# An antibody Fv interface with an actinomycete carrier domain

The target is a carrier domain-containing protein from Actinomycetes, possibly a single domain of it: MTAEQTSEVAPVSAESVEAALLGFLGERVSTDITPDQDLFGSGLVSSMFAMQLVVHLEETYDIAIIGPELKLDNFRTVQSMTALVLRLRQAAGPVSGA

The starting binder is an antibody Fv: VH: QVQLQQSGAELVRPGTSVKISCKASGYLSPNAVIGWVKQRPGHGLEWIGDIQRASGKTNYNEKFKGKATLTADTSSSTAYMQLSSLTSEDSAVYFCATLRRLLWYWGQGTTLTVSS VL: DIQMTQSSSSFSVSLGDRTTITCKASEDIDFFVAWFQQKPGNAPRLLISGASFLQTGVPSRFSGSGSGKDYTLSITSLQTEDVATYYCQQLAGEVGTFGGGTKLEIK

In silico complex, binder last:
């Protein structure tokens, strides 16, 4: 076990989320991807792979993606997934339960 | 692994209210959502609504607006559903459930009987 | 709300047979569908998420498929423990709605 694998989570920023997603996708598709590229219309990402993106985002950023947030448009580009993550982290993170 | 424990069976009179609890044991993210499901015999499963634990944000099936009120108490890891103006049509088993990573974890169910 | 319609309320099938259960959504739900098995007195058990992802511990004779509005749960080589009611649920709308259920019986 390394010290970097403890419960401490890296800061969540648009830049860090974008970079992580480009890396994750780069391991799984055969071409370079830009943050604004339509992943479904180009055929680079199947709908089955979109389910893996949901699981990946929820695990990586400790968010819940449900209901209206489960739309293919939210997973269509790296930019849209980044916005989704930031939106869900802000809505949930520091708010006390009331 | 998270486990959801619901409060016990209720026998109540029409026109009253009841509050059913759903307590999480084990780790459950403050960002997790607790959903509620109604099941009458022969009617299948009906989604009532859901609540995000930390924010208190709710979504209701239109059919249950005015009938159900969802709340959450993060300090006790417990979500609540209050059902008001009870009628015999509210007699059912009620489940809480949480969705994470496209997985569902369900409570054991709470039987509500509304009887004159 | 998005409505889910299961076309059959019940099936009687023989052991070892293949069976399919279908759900139709009132609008495109982009694979965001789950399939559940429920036996009397129990909470529903998740079988398949994301239209086709078989859950850990669920026998491989279960499979799911579909796209757009139309989704299918298939059971091959039916076993006695498969006697249950099966529900689909869409996860794409503001609230998740269920199909009416399909009761599977062995003749």
């Amino acid at each position: 076990m390394t010290a970097e694998q403890t419960s401490e989570v890296a800061p969540v920023s648009a830049e860090s989320v974008e970079a992580a997603l480009l890396g994750f996708l780069g391991e799984r598709v055969s071409t370079d991807i830009t943050p604004d590229q339509d992943l479904f219309g180009s055929g680079l990402v199947s709908s089955m792979f979109a389910m893996q993106l949901v699981v990946h985002l929820e695990e990586t950023y400790d968010i819940a993606i449900i209901g209206p947030e489960l739309k293919l448009d939210n997973f269509r580009t790296v930019q849209s997934m980044t916005a989704l993550v930031l939106r869900l982290r802000q809505a949930a993170g520091p708010v006390s339960g009331a | 692994q998270v486990q959801l424990q619901q409060s016990g069976a209720e026998l109540v009179r029409p026109g009253t209210s009841v509050k059913i609890s759903c307590k999480a044991s084990g780790y459950l993210s403050p960002n997790a959502v607790i959903g509620w499901v109604k099941q009458r015999p022969g009617h299948g499963l009906e989604w009532i609504g859901d609540i995000q634990r930390a924010s208190g944000k709710t979504n209701y099936n239109e059919k249950f607006k005015g009938k159900a009120t969802l709340t959450a108490d993060t300090s006790s890891s417990t979500a609540y559903m209050q059902l008001s103006s009870l009628t015999s049509e509210d007699s059912a088993v009620y489940f809480c459930a949480t969705l994470r990573r496209l997985l569902w974890y369900w409570g054991q169910g709470t039987t509500l009987t509304v009887s004159s | 709300d998005i409505q889910m319609t299961q076309s059959s309320s019940s099936f009687s099938v023989s052991l070892g047979d293949r069976t399919t259960i279908t759900c139709k959504a009132s609008e495109d739900i982009d694979f965001f569908v789950a399939w559940f098995q429920q036996k009397p007195g129990n909470a529903p058990r998740l079988l398949i998420s994301g239209a086709s992802f078989l859950q850990t511990g669920v026998p491989s004779r279960f499979s799911g498929s579909g796209s757009g509005k139309d989704y299918t749960l298939s059971i091959t080589s039916l076993q006695t423990e498969d006697v249950a009611t099966y529900y689909c649920q869409q996860l794409a709308g503001e609230v998740g709605t269920f199909g009416g259920g399909t009761k599977l019986e062995i003749k």

Binder residues are labelled HC (heavy chain) or LC (light chain), and unlabelled residues belong to the target. Numbering is sequential along each chain and follows no antibody scheme. All structures and binding effects described here are predicted by computation, and none is a laboratory measurement.

The site spans a helical face running from S47 to E59, the loop that follows it through to L72, and a later helix bearing A92. At the start, HC L102, LC F32 and LC F53 gather around M51, and HC R101 forms a salt bridge with E59. CDR-H1 reaches D62, I66 and A92, while CDR-L3 lies beside P68. Each variant is built on and compared with the reference, the best design up to that point.

## The light-chain loops and the heavy-chain flank

The first variant combines LC F32L with LC G93Y and is predicted to destabilize the complex. In the reference, the LC F32 ring rests against M51, L70, K71 and L72, and LC G93 only grazes G67 and P68. The variant cannot be placed reliably on the target, so its contacts are unknown. Either removing the ring or adding bulk beside the target loop could be responsible.

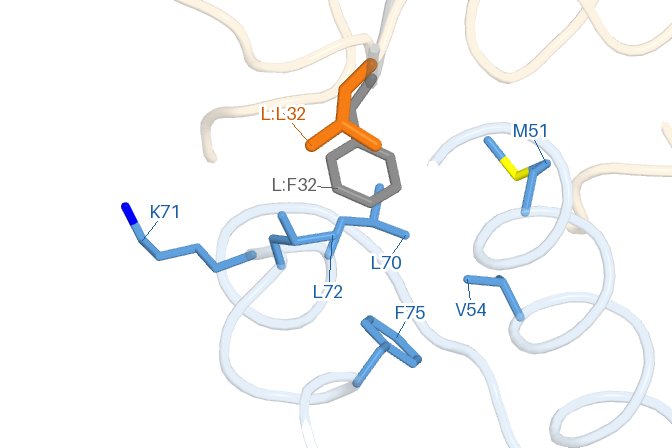
LC F32L near target M51, V54, L70, K71, L72 and F75, with the old side chain gray, the new one orange and target residues blue. Only one of the repeated predictions is pictured each time, with dashes for its possible hydrogen bonds; the description keeps to bonds found in a majority of the models.

LC E94T leaves predicted affinity essentially unchanged. The glutamate lies against P68, which the shorter threonine scarcely reaches, and HC R101 gains a contact with V55. Neither the charge nor the length of the glutamate seems important here. The mutation is not retained.

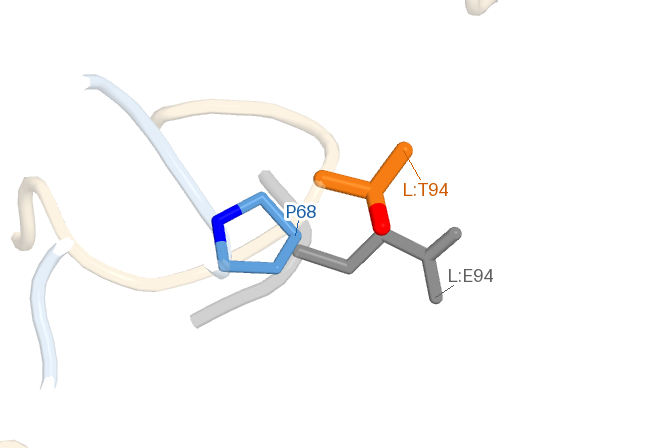
LC E94T beside target P68.

With HC A54H, the predicted stability of the complex stays about the same. The alanine, in CDR-H2, just brushes A92 and V95, whereas histidine settles against A92 and hydrogen-bonds to its backbone. HC R101 again reaches V55. A hydrogen bond at the rim may do little more than replace one to water, and the reference keeps its alanine.

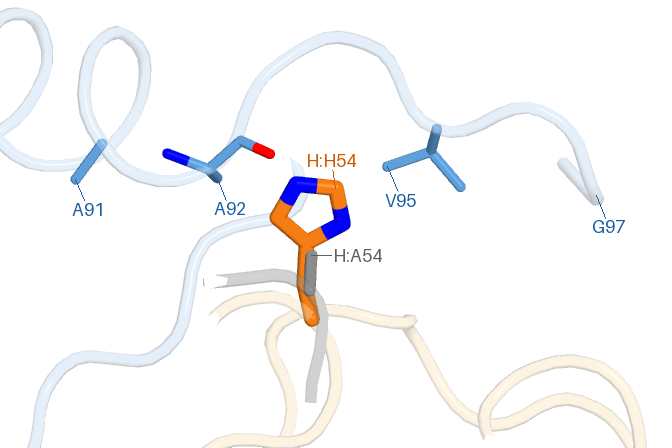
HC A54H with target A91, A92, V95 and G97.

HC V33N is predicted to stabilize the complex. Both valine and asparagine contact I66, while HC L99 loses its own contact with that residue and HC R101 gains V55. The V55 contact also appears in the two preceding neutral variants, so it is unlikely to be the explanation. The contacts leave the benefit of this polar side chain unexplained. The variant becomes the reference.

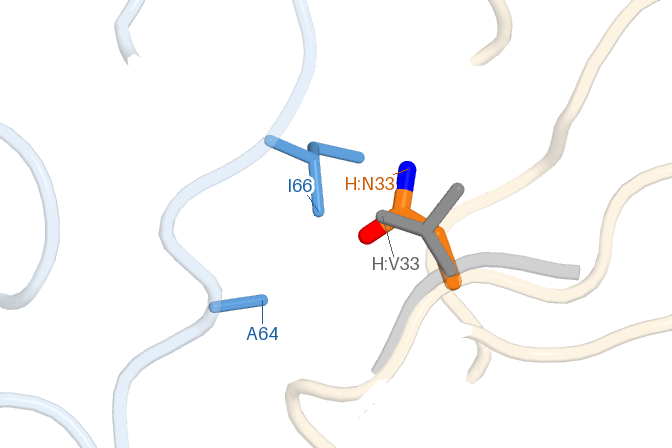
HC V33N next to target A64 and I66.

Predicted affinity decreases with LC G93A. Alanine skims G67 and P68 just as glycine does, and HC R100 even gains a hydrogen bond to the E58 backbone. Glycine can adopt backbone angles that are costly for other residues, so CDR-L3 may need that freedom here. This would also fit the earlier variant containing LC G93Y. Glycine is kept.

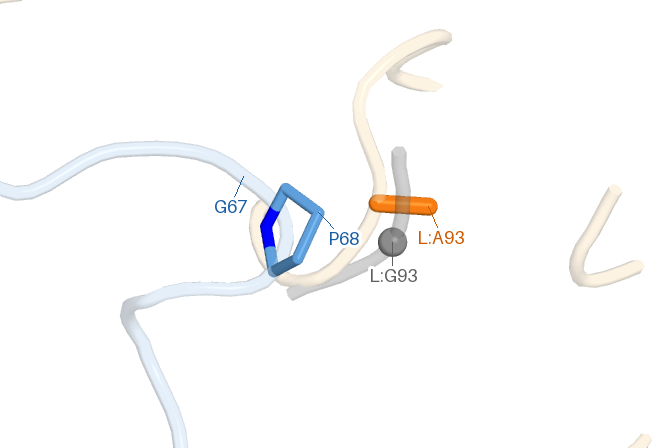
LC G93A alongside target G67 and P68.

## CDR-L1, CDR-H1 and their neighbours

LC F32I is predicted to destabilize the complex strongly. In the current reference, phenylalanine spans M51, V54, L70 and K71, but isoleucine keeps only L70. Nearby, LC D30 loses its hydrogen bond to the L72 backbone. A short, branched side chain apparently cannot cover the surface that the flat ring does, despite being hydrophobic. The mutation is discarded.

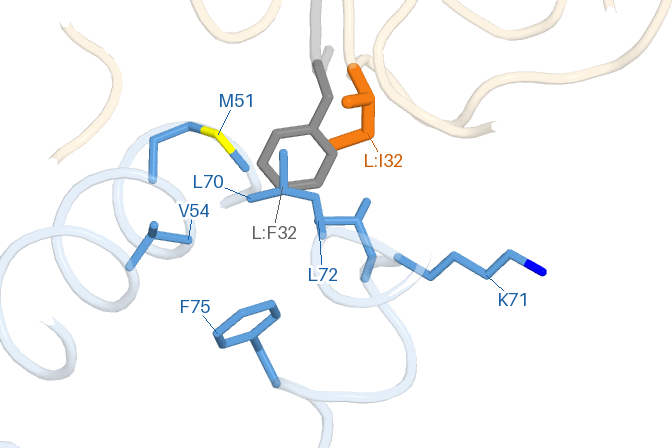
LC F32I among target M51, V54, L70, K71, L72 and F75.

For LC D30G, predicted affinity decreases. Aspartate both leans on L72 and hydrogen-bonds to its backbone, whereas glycine makes no persistent contact with the target. LC F32 also loses M51, although HC L99 regains I66. The carboxylate probably accepts a bond from a backbone NH and thereby helps hold CDR-L1 in place. Aspartate remains in the reference.

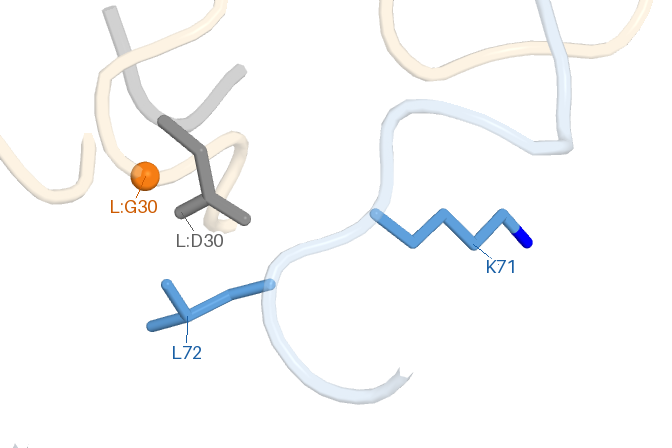
LC D30G beside target K71 and L72.

HC N31Y has no appreciable effect on predicted affinity. Asparagine hydrogen-bonds to the D62 backbone and touches A92. Tyrosine gives up the D62 bond, lies along A92 and V95, and bonds to the backbone of G93 and V95. These new partners sit in the target's C-terminal tail, whose likely flexibility may limit their value. The mutation is not carried forward.

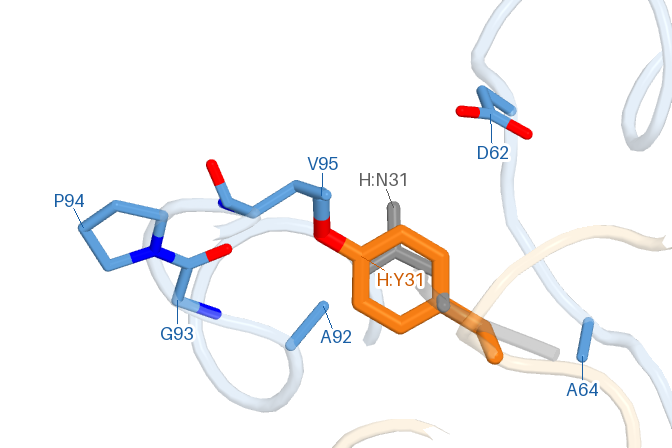
HC N31Y with target D62, A64, A92, G93, P94 and V95.

Together, LC D30Y and LC G50S are predicted to destabilize the complex severely. No trustworthy binding mode emerges for this variant. Tyrosine removes the carboxylate that bonds to the L72 backbone, and serine adds a polar side chain where LC G50, in CDR-L2, passes close to M48 and M51. A lost bond and crowding are both plausible causes, but the two mutations cannot be separated. Neither is kept.

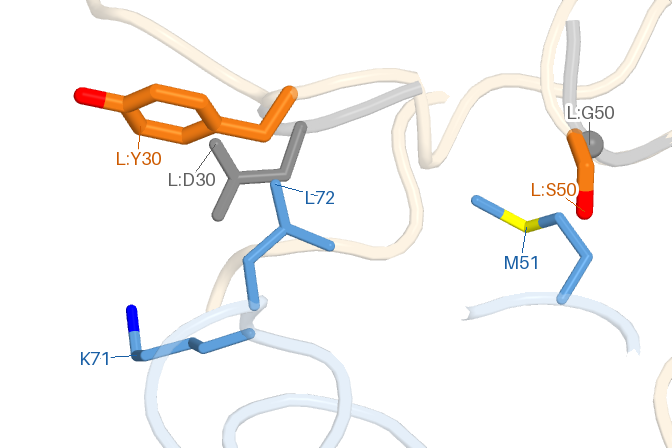
LC D30Y and LC G50S near target M51, K71 and L72, with the variant superimposed on the earlier design's pose.

## The CDR3 loops and the CDR1 contacts on either side

Pairing HC L102F with LC L91K sharply decreases predicted affinity. In the reference, HC L102 sits against M51 and V54, and the LC L91 backbone hydrogen-bonds to that of G67. The variant's position on the target is too uncertain to assign contacts. Lysine could in principle keep a backbone bond, but it brings a charge toward a largely nonpolar surface, while phenylalanine needs more room than leucine. Either could contribute, and both are dropped.

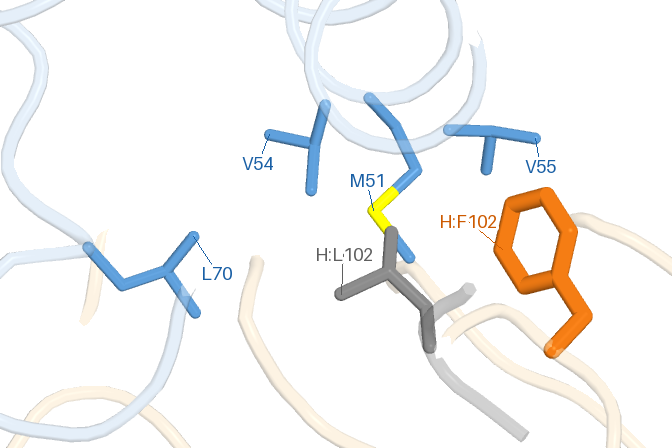
HC L102F against target M51, V54, V55 and L70.

HC N31R is predicted neither to stabilize nor to destabilize the complex appreciably. Arginine preserves the bond to the D62 backbone and the A92 contact, adds a salt bridge with D62, and extends to I63 and R89. Its positive charge, however, lies close to that of R89, and repulsion may offset the new attraction. The reference is unchanged.

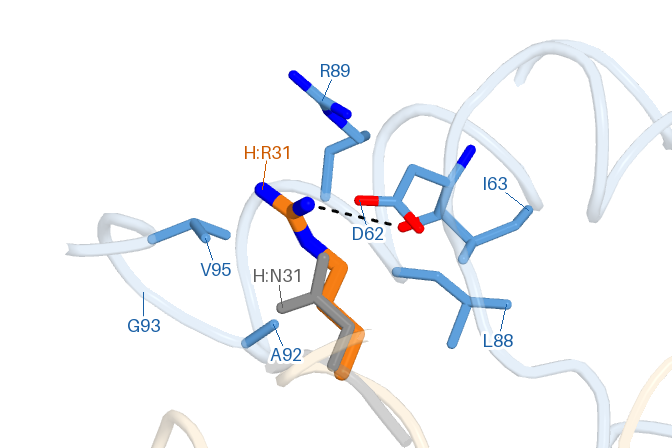
HC N31R among target D62, I63, L88, R89, A92, G93 and V95.

The variant LC D30S is predicted to destabilize the complex. Serine still touches L72 but fails to make the aspartate's hydrogen bond to its backbone. Taken with the glycine variant, this suggests that contact with L72 is not enough, and that the side chain needs an acceptor able to reach the main chain. Serine is not adopted.

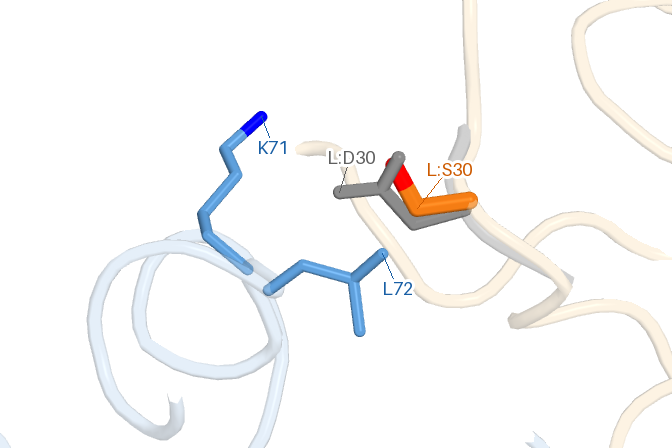
LC D30S next to target K71 and L72.

Predicted affinity holds roughly steady with HC N31S. Serine loses the D62 backbone bond and the A92 contact, and instead hydrogen-bonds to the A64 backbone. Aromatic, charged and small polar replacements thus all fare alike, perhaps because each finds a backbone partner within reach. Asparagine stays.

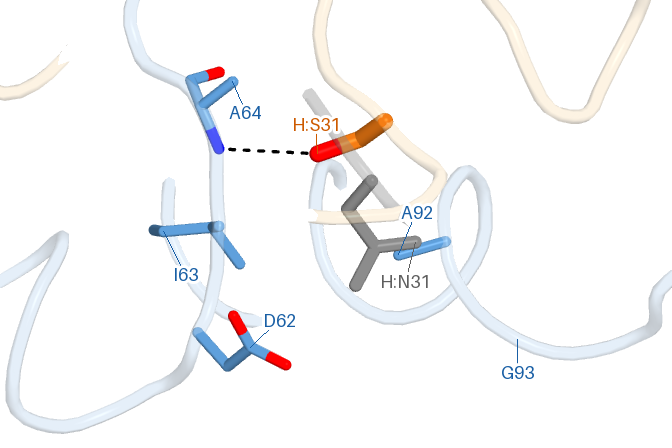
HC N31S with target D62, I63, A64, A92 and G93.

On its own, LC F32L decreases predicted affinity. Like isoleucine, leucine retains L70 but loses M51, V54 and K71, and the bond from LC D30 to the L72 backbone disappears. HC L99 recovers I66, evidently without making up the loss. The penalty is smaller than for isoleucine, a difference the contacts do not clearly explain. Both results point to a need for the ring's breadth, and phenylalanine is kept.

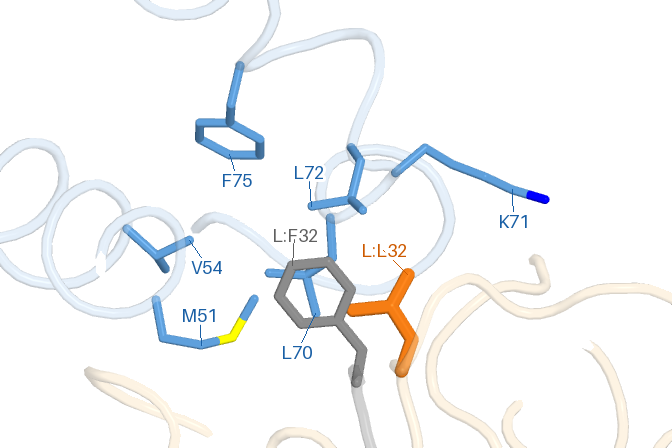
LC F32L among target M51, V54, L70, K71, L72 and F75.

## The target loop and the adjoining helix

The combination of HC S29P and LC D30E is predicted to stabilize the complex greatly. Proline trades the serine's hydrogen bond to D62 for close contact with D62 and I63. Around it, HC Y27 comes to rest against D62, HC P30 meets A92, and HC N31 bonds to the A64 backbone. On the light chain, glutamate preserves both the L72 contact and the bond to its backbone.

Two consecutive prolines may stiffen CDR-H1 in a shape that suits the target loop, and the longer acid may reach L72 with less strain. Neither mutation is tested alone, so the gain belongs to the pair. Both enter the new reference.

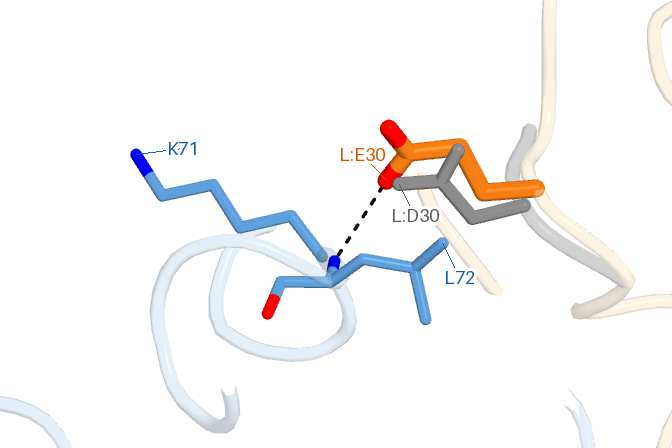
LC D30E beside target K71 and L72.

HC L102V causes a large decrease in predicted affinity. Leucine now touches L70 as well as M51 and V54, linking the target's helix and loop. With valine, the model yields no dependable arrangement of the complex. A side chain one carbon shorter and branched nearer the backbone probably fits this hydrophobic patch poorly, although that cannot be confirmed from contacts. Leucine is retained.

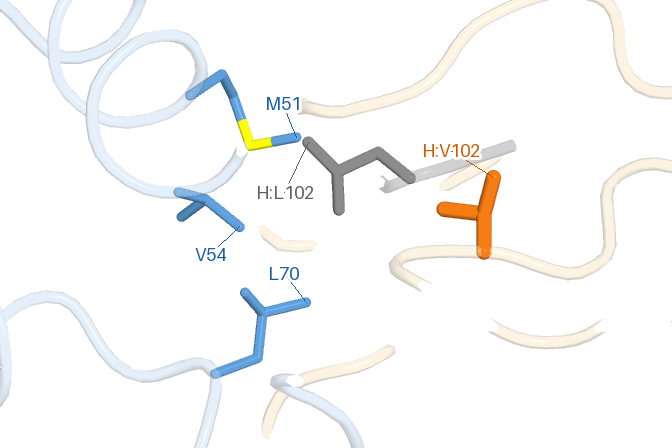
HC L102V facing target M51, V54 and L70.

With LC A92P, predicted affinity increases. Proline, like alanine, makes only glancing contact with G67, P68 and L70, and LC F31 loses its contacts with S47 and L72. Added contact therefore does not account for the gain. Proline may instead restrain CDR-L3 near its bound conformation, lowering the cost of ordering the loop. This variant becomes the reference.

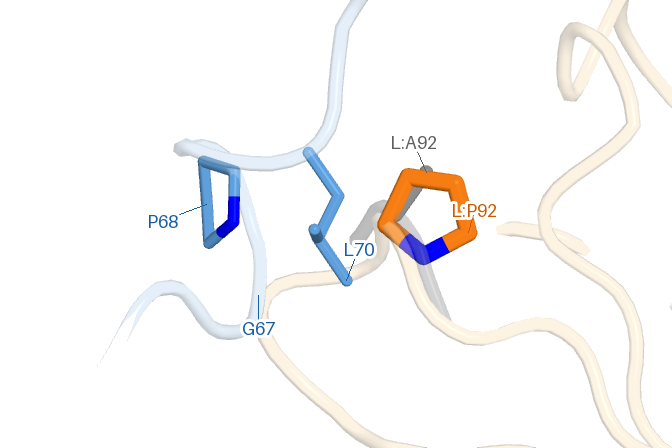
LC A92P alongside target G67, P68 and L70.

HC L102F, now without a second mutation, is predicted to destabilize the complex. Phenylalanine keeps M51, V54 and L70 and adds V55. LC F32 gains L72, but LC F31 loses M51. The larger ring may disturb the arrangement of side chains around M51. Together with the valine result, this suggests that fit matters more here than hydrophobic bulk. The reference keeps leucine.

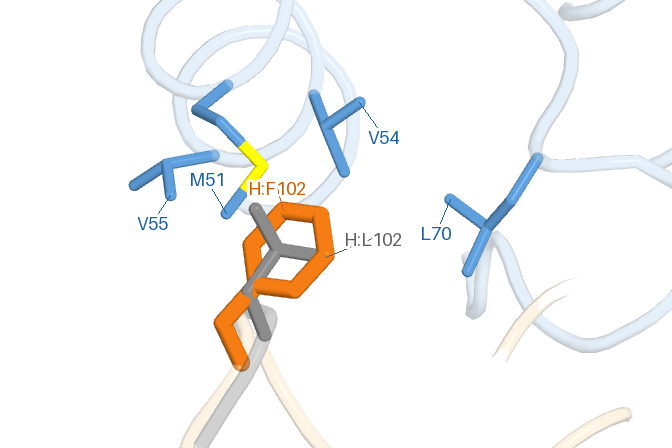
HC L102F against target M51, V54, V55 and L70.

## What the target wants from a binder

The best design carries HC S29P, HC V33N, LC D30E and LC A92P. Its interface is modelled with confidence, and its predicted affinity is far higher than that of the starting Fv.

Its sequence is: VH: QVQLQQSGAELVRPGTSVKISCKASGYLPPNANIGWVKQRPGHGLEWIGDIQRASGKTNYNEKFKGKATLTADTSSSTAYMQLSSLTSEDSAVYFCATLRRLLWYWGQGTTLTVSS VL: DIQMTQSSSSFSVSLGDRTTITCKASEDIEFFVAWFQQKPGNAPRLLISGASFLQTGVPSRFSGSGSGKDYTLSITSLQTEDVATYYCQQLPGEVGTFGGGTKLEIK

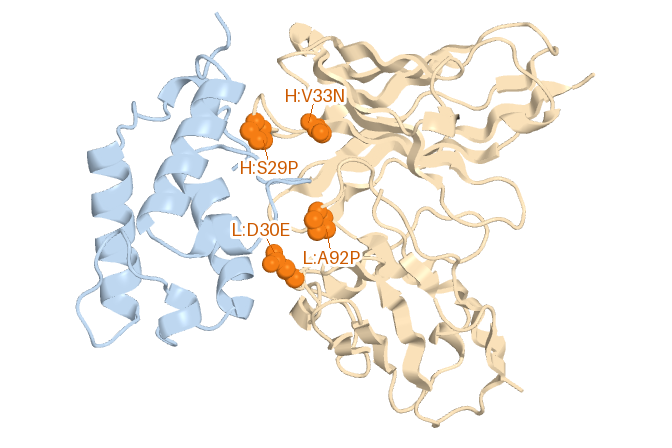
The whole final complex, with the target pale blue, the binder pale orange and side chains that differ from the start as orange spheres.

The predictions favor close-fitting hydrophobic cover of M51, V54 and L70, supplied by phenylalanine at LC 32 and leucine at HC 102. Beside this patch, they favor an acidic side chain at LC 30 that can hydrogen-bond to the L72 backbone. In the final model, LC F31 and LC F53 also cover M48 and M51, and HC R100 and HC R101 form salt bridges with E58 and E59, respectively, although no variant tests these positions.

Along the target loop, the predictions favor asparagine over valine at HC 33, proline followed by glycine at LC 92 and LC 93, and proline at HC 29 when paired with LC E30. Some of these preferences may reflect loop shape more than direct contact. HC 31, HC 54 and LC 94 tolerate the replacements tried, and extra hydrogen bonds toward the target's C-terminal end bring no predicted gain.

The changes to avoid, on these predictions, are replacing the LC 32 ring with an aliphatic side chain, shrinking or enlarging HC 102, removing the carboxylate at LC 30, and adding a side chain at LC 93.